User: The target is a bacteriocin-type signal sequence-containing protein from Anaerovibrio.

Target sequence: MKMDKLNKLSNDELKQVAGGCDYETSNDSKFLNVLLRGTDYHRCDRYGKFKIFWGSSKRYGPCEDIENSWRVLGIEMVPYAVDHNEYWLNGKLLTRDEAWDYAEKLVGKHLERKDWDW

Starting antibody Fv: VH: EVQLVESGGGLVQPGRSLRLSCTASGFDFDVFGMSWVRQAPGKGLEWVAEIQDELFDSHTEYAESVKGRFTISRDDSKSIVYLQMNSLRTEDTALYYCTRDRPFALGRGGGSTYYMDVWGKGTTVTVSS VL: DIQMTQSPSSVSASVGDRVTITCRASQSIRSYLNWYQQKPGKAPKLLIYAASILQSGVPSRFSGSGSGTDFTLTISSLQPEDFASYFCQQSYESIRTFGGGTKVEME

Predicted structure:
């Protein structure tokens, strides 16, 4: 695919080209960064989808940083390039919404979209 | 403030029953696993039982020394964990602690380990003739 | 059940000393090991989980290491408040077990 065509793609088309997990992982990073503020737990940086896309082939990249924040909440996040991320809590598969809800309850904070999506 | 308060301890004869309670406050009780740990006078720590949260169907596990005699349960609406102790023996004499169990994911395919990050002050059970 | 053997059972030390406590499992428990501190007349307090991760609020003079069967808790420079008993605990199996404890006493 030519660079000119990439520059004209919508966000939804870029998500399909880069894989759906980049948007999920980007939003996870923003959510966890705000949720874990003020705690002593590992607090990942905020990542845009392009940082995650370009960092996906690197060791110790954005995905590992985000995975470490999930681990302190008891969740193993397994990223997929084509499909959705998986969220495992002690052998139980959670949806992303269930994982976010669990994280909020564990930390004792509730976040609305405006609190993290900036 | 996160707090666990045990109650229901006392002096009881061998073969009798006793029910301990642990009242939790200051956190969202229904997403945490809970355990009981006991300590006989002058001795070390012995894990007794655990109960997981409702996401895991409140699954229970017991130390071999108490299996079949003790039952752990929880009431999420009241934020209370119970330990029903039947057929008590003199070796059950101990200070019983309630604990909150917090998960940590050890890596891909490793599942979660649990650690007891909050402890109550304990309630004393004495089993004596 | 997995047996946990702590050594020494007690150690006499002075403020400022480096104290090392070991814990050995009867089989591999990978990194599923926790360390607890208990002061006389008090409930235990978590120090370290997953073999090496310090709990929130625990001073950096505490460190944990090891994996498999052999684990170490180190206090790099003993402070007056560190005189206490220390227990390791495995969480590899669903049936958890504690080590026998190590009492750290003032010399």

All structures and outcomes here are computed predictions, with no experimental check.

Numbering each chain sequentially, with H: and L: for the antibody's heavy and light chains and no prefix for the target, what does H:S112->T do?

Expert: Predicted affinity is higher, and this variant becomes the incumbent, the design that the next mutation builds on. In CDR-H3, serine hydrogen-bonds to the backbones of G74 and N90 and rests against N90. Threonine keeps these contacts and adds packing against G74, though the bond from its own backbone to N90 disappears. Its extra methyl group probably improves the fit while preserving the hydroxyl.

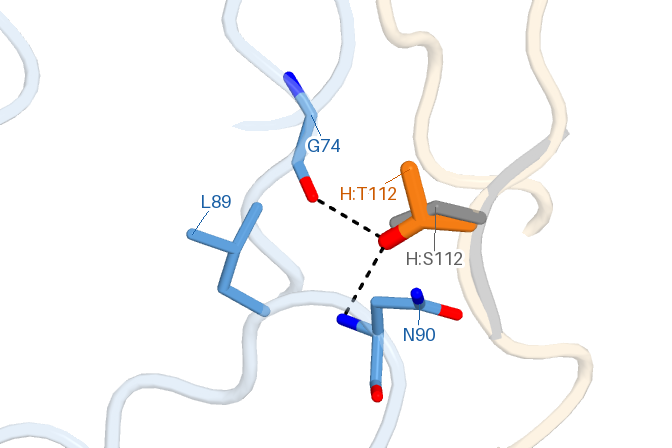
H:S112->T beside G74, L89 and N90, with the old side chain gray, the new one orange and target residues blue. Throughout, dashed lines are the polar contacts of just the one model drawn; some don't hold up in repeat predictions, and the text doesn't count them.

User: What about H:P103->Y?

Expert: Predicted affinity is far lower, so proline stays. This CDR-H3 residue lies against G74 and L106, whereas the tyrosine variant cannot be placed reliably. Proline may brace the loop in a space unsuited to a large aromatic ring.

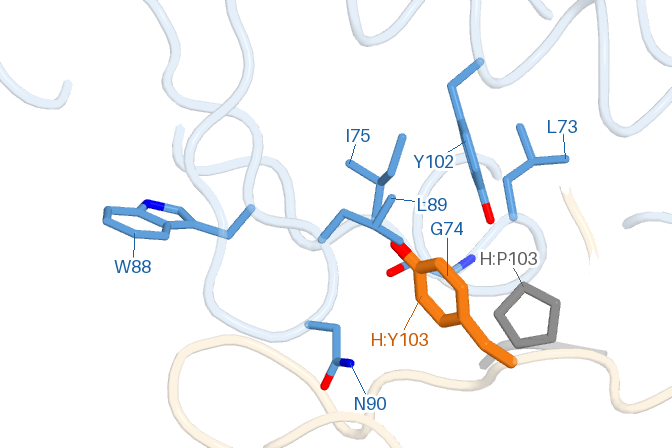
H:P103->Y overlaid on the earlier pose, near L73, G74, N90 and Y102.

User: How does H:T112->L fare?

Expert: It has much lower predicted affinity than the incumbent. Threonine bonds to the backbones of G74 and N90; with leucine, no dependable binding arrangement emerges. Losing the hydroxyl and adding bulk are both plausible causes.

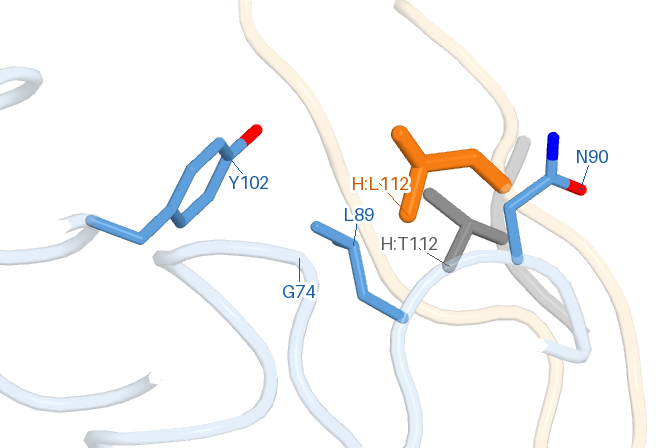
H:T112->L with G74, L89, N90 and Y102.

User: And H:P103->L?

Expert: Again, predicted affinity is far lower. Proline's contacts with G74 and L106 give way to an uncertain pose. Since leucine and tyrosine both do badly, the position seems to need proline's compactness or rigidity more than additional hydrophobic surface.

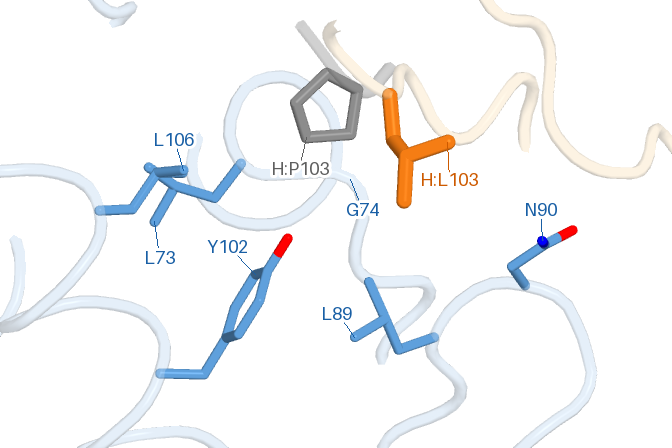
H:P103->L near L73, G74, Y102 and L106.

User: What happens with H:G107->W?

Expert: Predicted affinity is essentially unchanged, and the incumbent keeps glycine. Either residue only grazes R71 and E76 from CDR-H3. Nearby, the backbone of H:L106 gains a hydrogen bond to R71, while H:R108 gains a salt bridge with E67 and loses its backbone bond to E76. These shifts may offset one another, and the large ring finds little to hold.

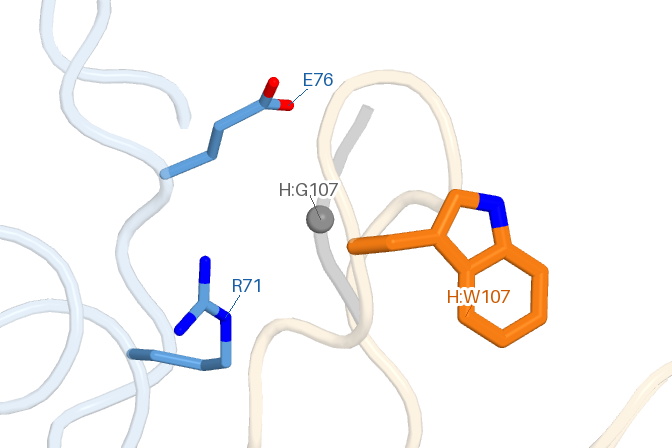
H:G107->W alongside R71 and E76.

User: What is the effect of H:R102->V?

Expert: The mutation lowers predicted affinity and is dropped. In the incumbent, this CDR-H3 arginine forms a salt bridge with D40 and leans on Y41. Short, uncharged valine makes no lasting target contact. H:R108 picks up a salt bridge with E67 and contact with P79, apparently too little to compensate.

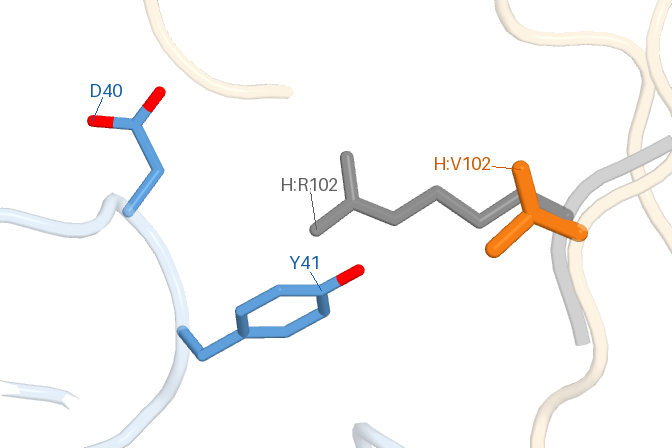
H:R102->V with D40 and Y41.

User: How about H:T112->Q?

Expert: This variant comes out far lower in predicted affinity. Its placement is unresolved, in contrast to threonine's fit against G74 and N90. Glutamine can form hydrogen bonds, so polarity alone seems insufficient. Together with leucine, it suggests that only a short side chain fits against this stretch of target backbone.

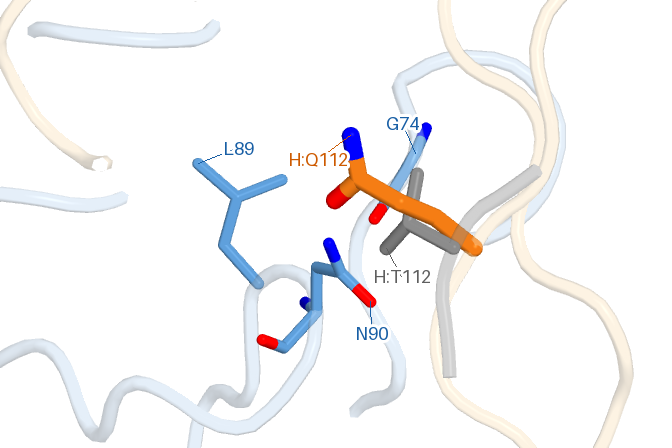
H:T112->Q next to G74, L89 and N90.

User: What does H:L55->Q do in CDR-H2?

Expert: Predicted affinity is much lower. Leucine sits against K92, while glutamine leaves the complex without a trustworthy pose. Lysine has a long hydrocarbon stem beneath its charged tip, which may suit leucine better than a polar amide.

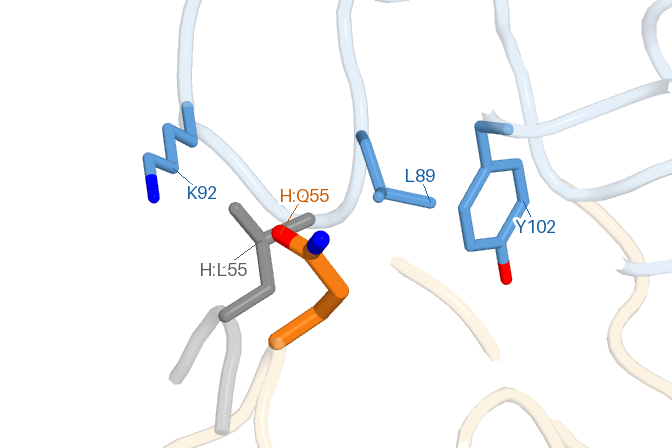
H:L55->Q near L89, K92 and Y102.

User: And H:L55->D?

Expert: That also gives far lower predicted affinity, so leucine remains. Aspartate could in principle replace the packing against K92 with a salt bridge, but no reliable structure supports this. Nonpolar contact appears to matter more here than opposite charge.

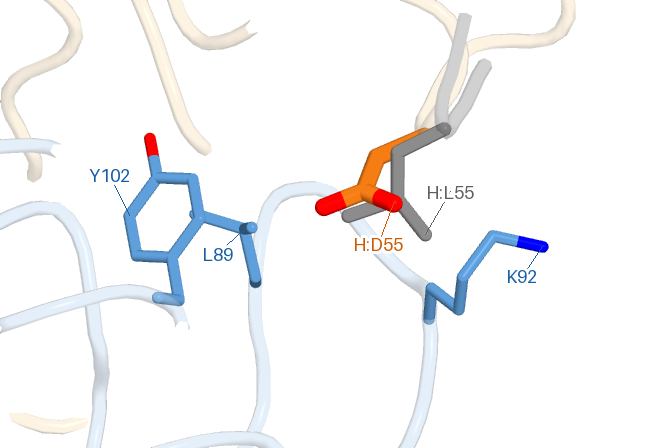
H:L55->D superimposed on the earlier pose, with L89, K92 and Y102.

User: What comes of L:L33->F?

Expert: Higher predicted affinity makes this the new incumbent, which also carries H:S112->T. Neither leucine nor phenylalanine at this CDR-L1 position touches the target consistently, and elsewhere the backbone of H:G109 loses a hydrogen bond to E76. The contacts do not explain the gain, though altered packing within the antibody is one possibility.

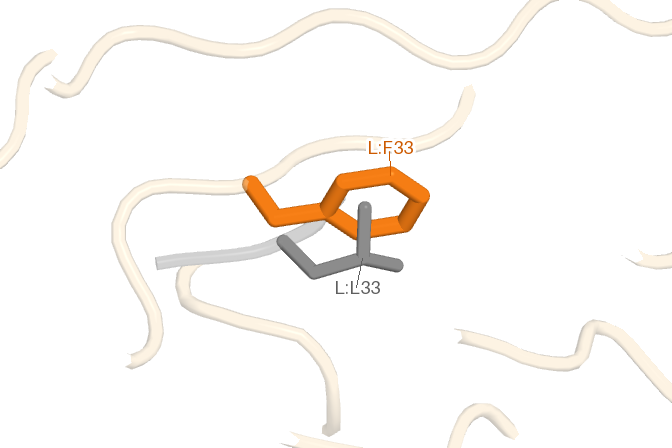
L:L33->F, with no target residue close enough to show.

User: How does H:V31->E compare?

Expert: Its predicted affinity is far lower than the new incumbent's. Valine in CDR-H1 nestles against Y102 and K105 on a target helix, but the glutamate variant has no well-defined placement. Burying a charge there may cost more than pairing with K105 could repay.

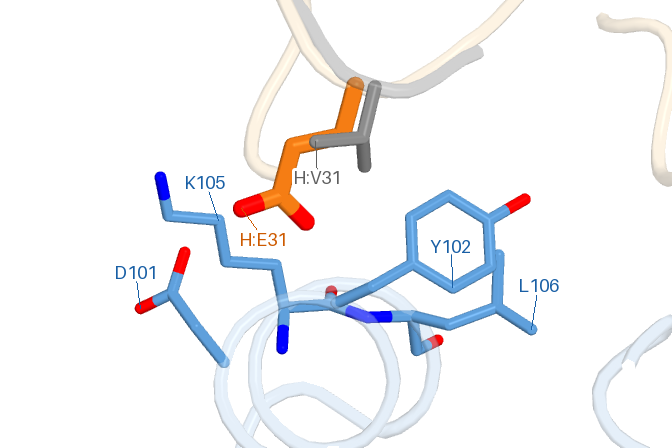
H:V31->E overlaid on the earlier pose, beside D101, Y102, K105 and L106.

User: What does H:P103->Y do with L:L33->F present?

Expert: Predicted affinity is once more far lower. Proline still meets G74 and L106 in the incumbent, and tyrosine again leaves the pose uncertain. The apparent need for proline persists despite the light-chain mutation.

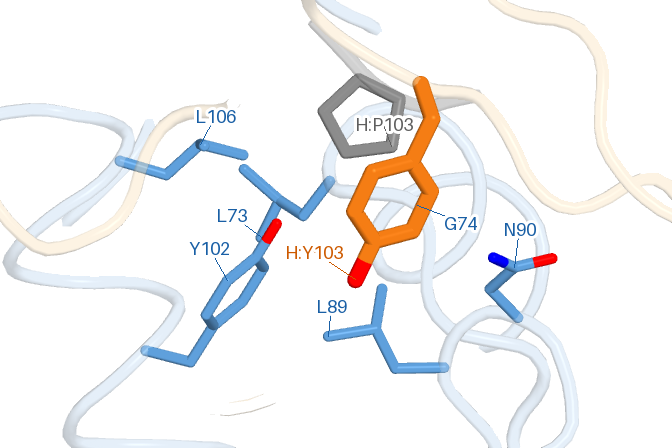
H:P103->Y placed on the earlier pose, near G74, N90, Y102 and L106.

User: What about H:F32->M?

Expert: Methionine lowers predicted affinity, so phenylalanine stays. Both contact L106 from CDR-H1, so the partner alone does not explain the difference. A rigid, flat ring may cover that leucine better than a flexible chain does.

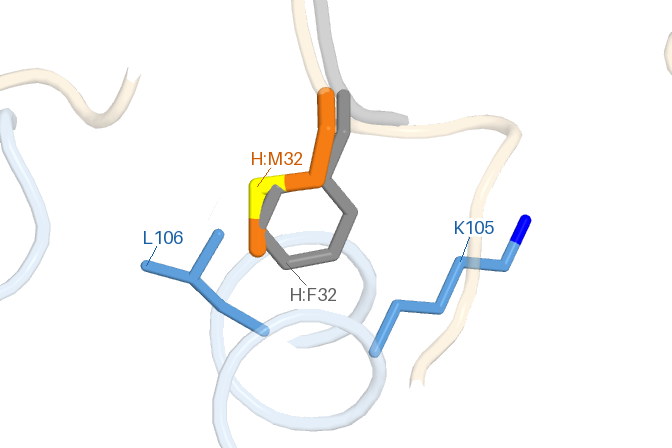
H:F32->M beside K105 and L106.

User: And H:L55->V?

Expert: Predicted affinity is lower, and the incumbent stands. Here leucine reaches both K92 and L94. Valine keeps the K92 contact and adds a hydrogen bond to it from its own backbone, but loses L94. The setback is milder than with glutamine or aspartate, suggesting that both hydrophobicity and reach matter.

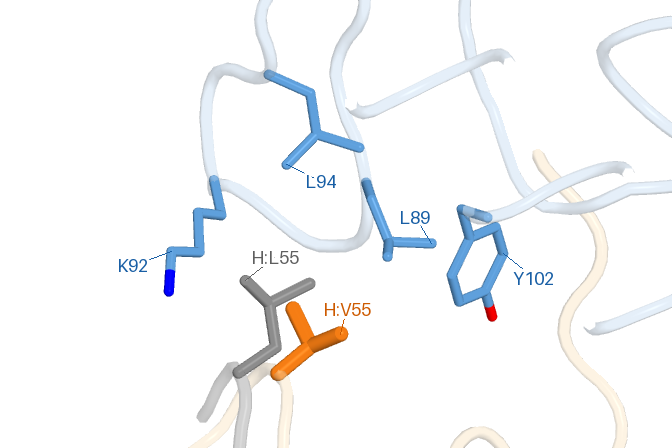
H:L55->V with L89, K92, L94 and Y102.

User: Which design is best overall, and what does this target want?

Expert: The best is H:S112->T/L:L33->F, with far higher predicted affinity than the starting antibody and moderate confidence in its modelled interface.

Its sequence: VH: EVQLVESGGGLVQPGRSLRLSCTASGFDFDVFGMSWVRQAPGKGLEWVAEIQDELFDSHTEYAESVKGRFTISRDDSKSIVYLQMNSLRTEDTALYYCTRDRPFALGRGGGTTYYMDVWGKGTTVTVSS VL: DIQMTQSPSSVSASVGDRVTITCRASQSIRSYFNWYQQKPGKAPKLLIYAASILQSGVPSRFSGSGSGTDFTLTISSLQPEDFASYFCQQSYESIRTFGGGTKVEME

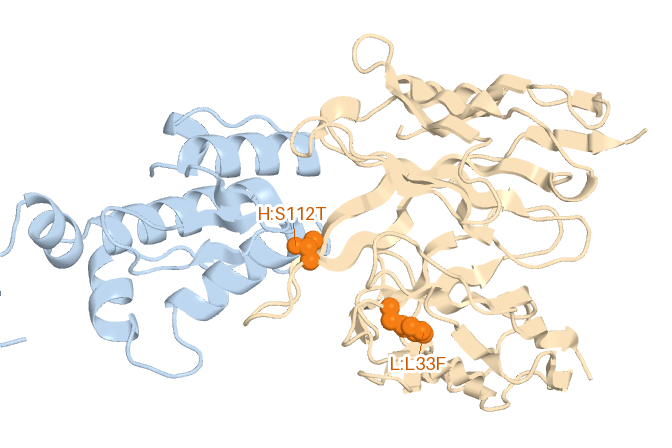
The whole final complex, with the target pale blue, the antibody pale orange and the mutated side chains as orange spheres.

The predictions favor an interface centered on CDR-H3. Position H:112 prefers a small hydroxyl-bearing side chain, threonine over serine, to bond with the backbone of N90. H:P103 supplies a compact, rigid contact with G74 and L106. H:102 favors long, charged arginine over valine; in the final model it hydrogen-bonds to Y41 and touches L106.

Around this loop, the predictions favor hydrophobic side chains: H:V31 against Y102 and K105, aromatic H:F32 against L106, and H:L55 spanning K92 and L94. They also favor L:F33, away from direct contact. Other modelled contacts remain untested by mutation, including H:F56 with L89, H:F104 and H:A105 with R71, H:R108 with E67, H:Y114 with N90, and L:S56 with D40.

The predictions argue against bulky replacements at H:103 or H:112, shortening H:R102 or H:L55, and trading the H:F32 ring for methionine. They also disfavor acidic residues at H:31 and polar or acidic ones at H:55, even though both positions sit beside a target lysine.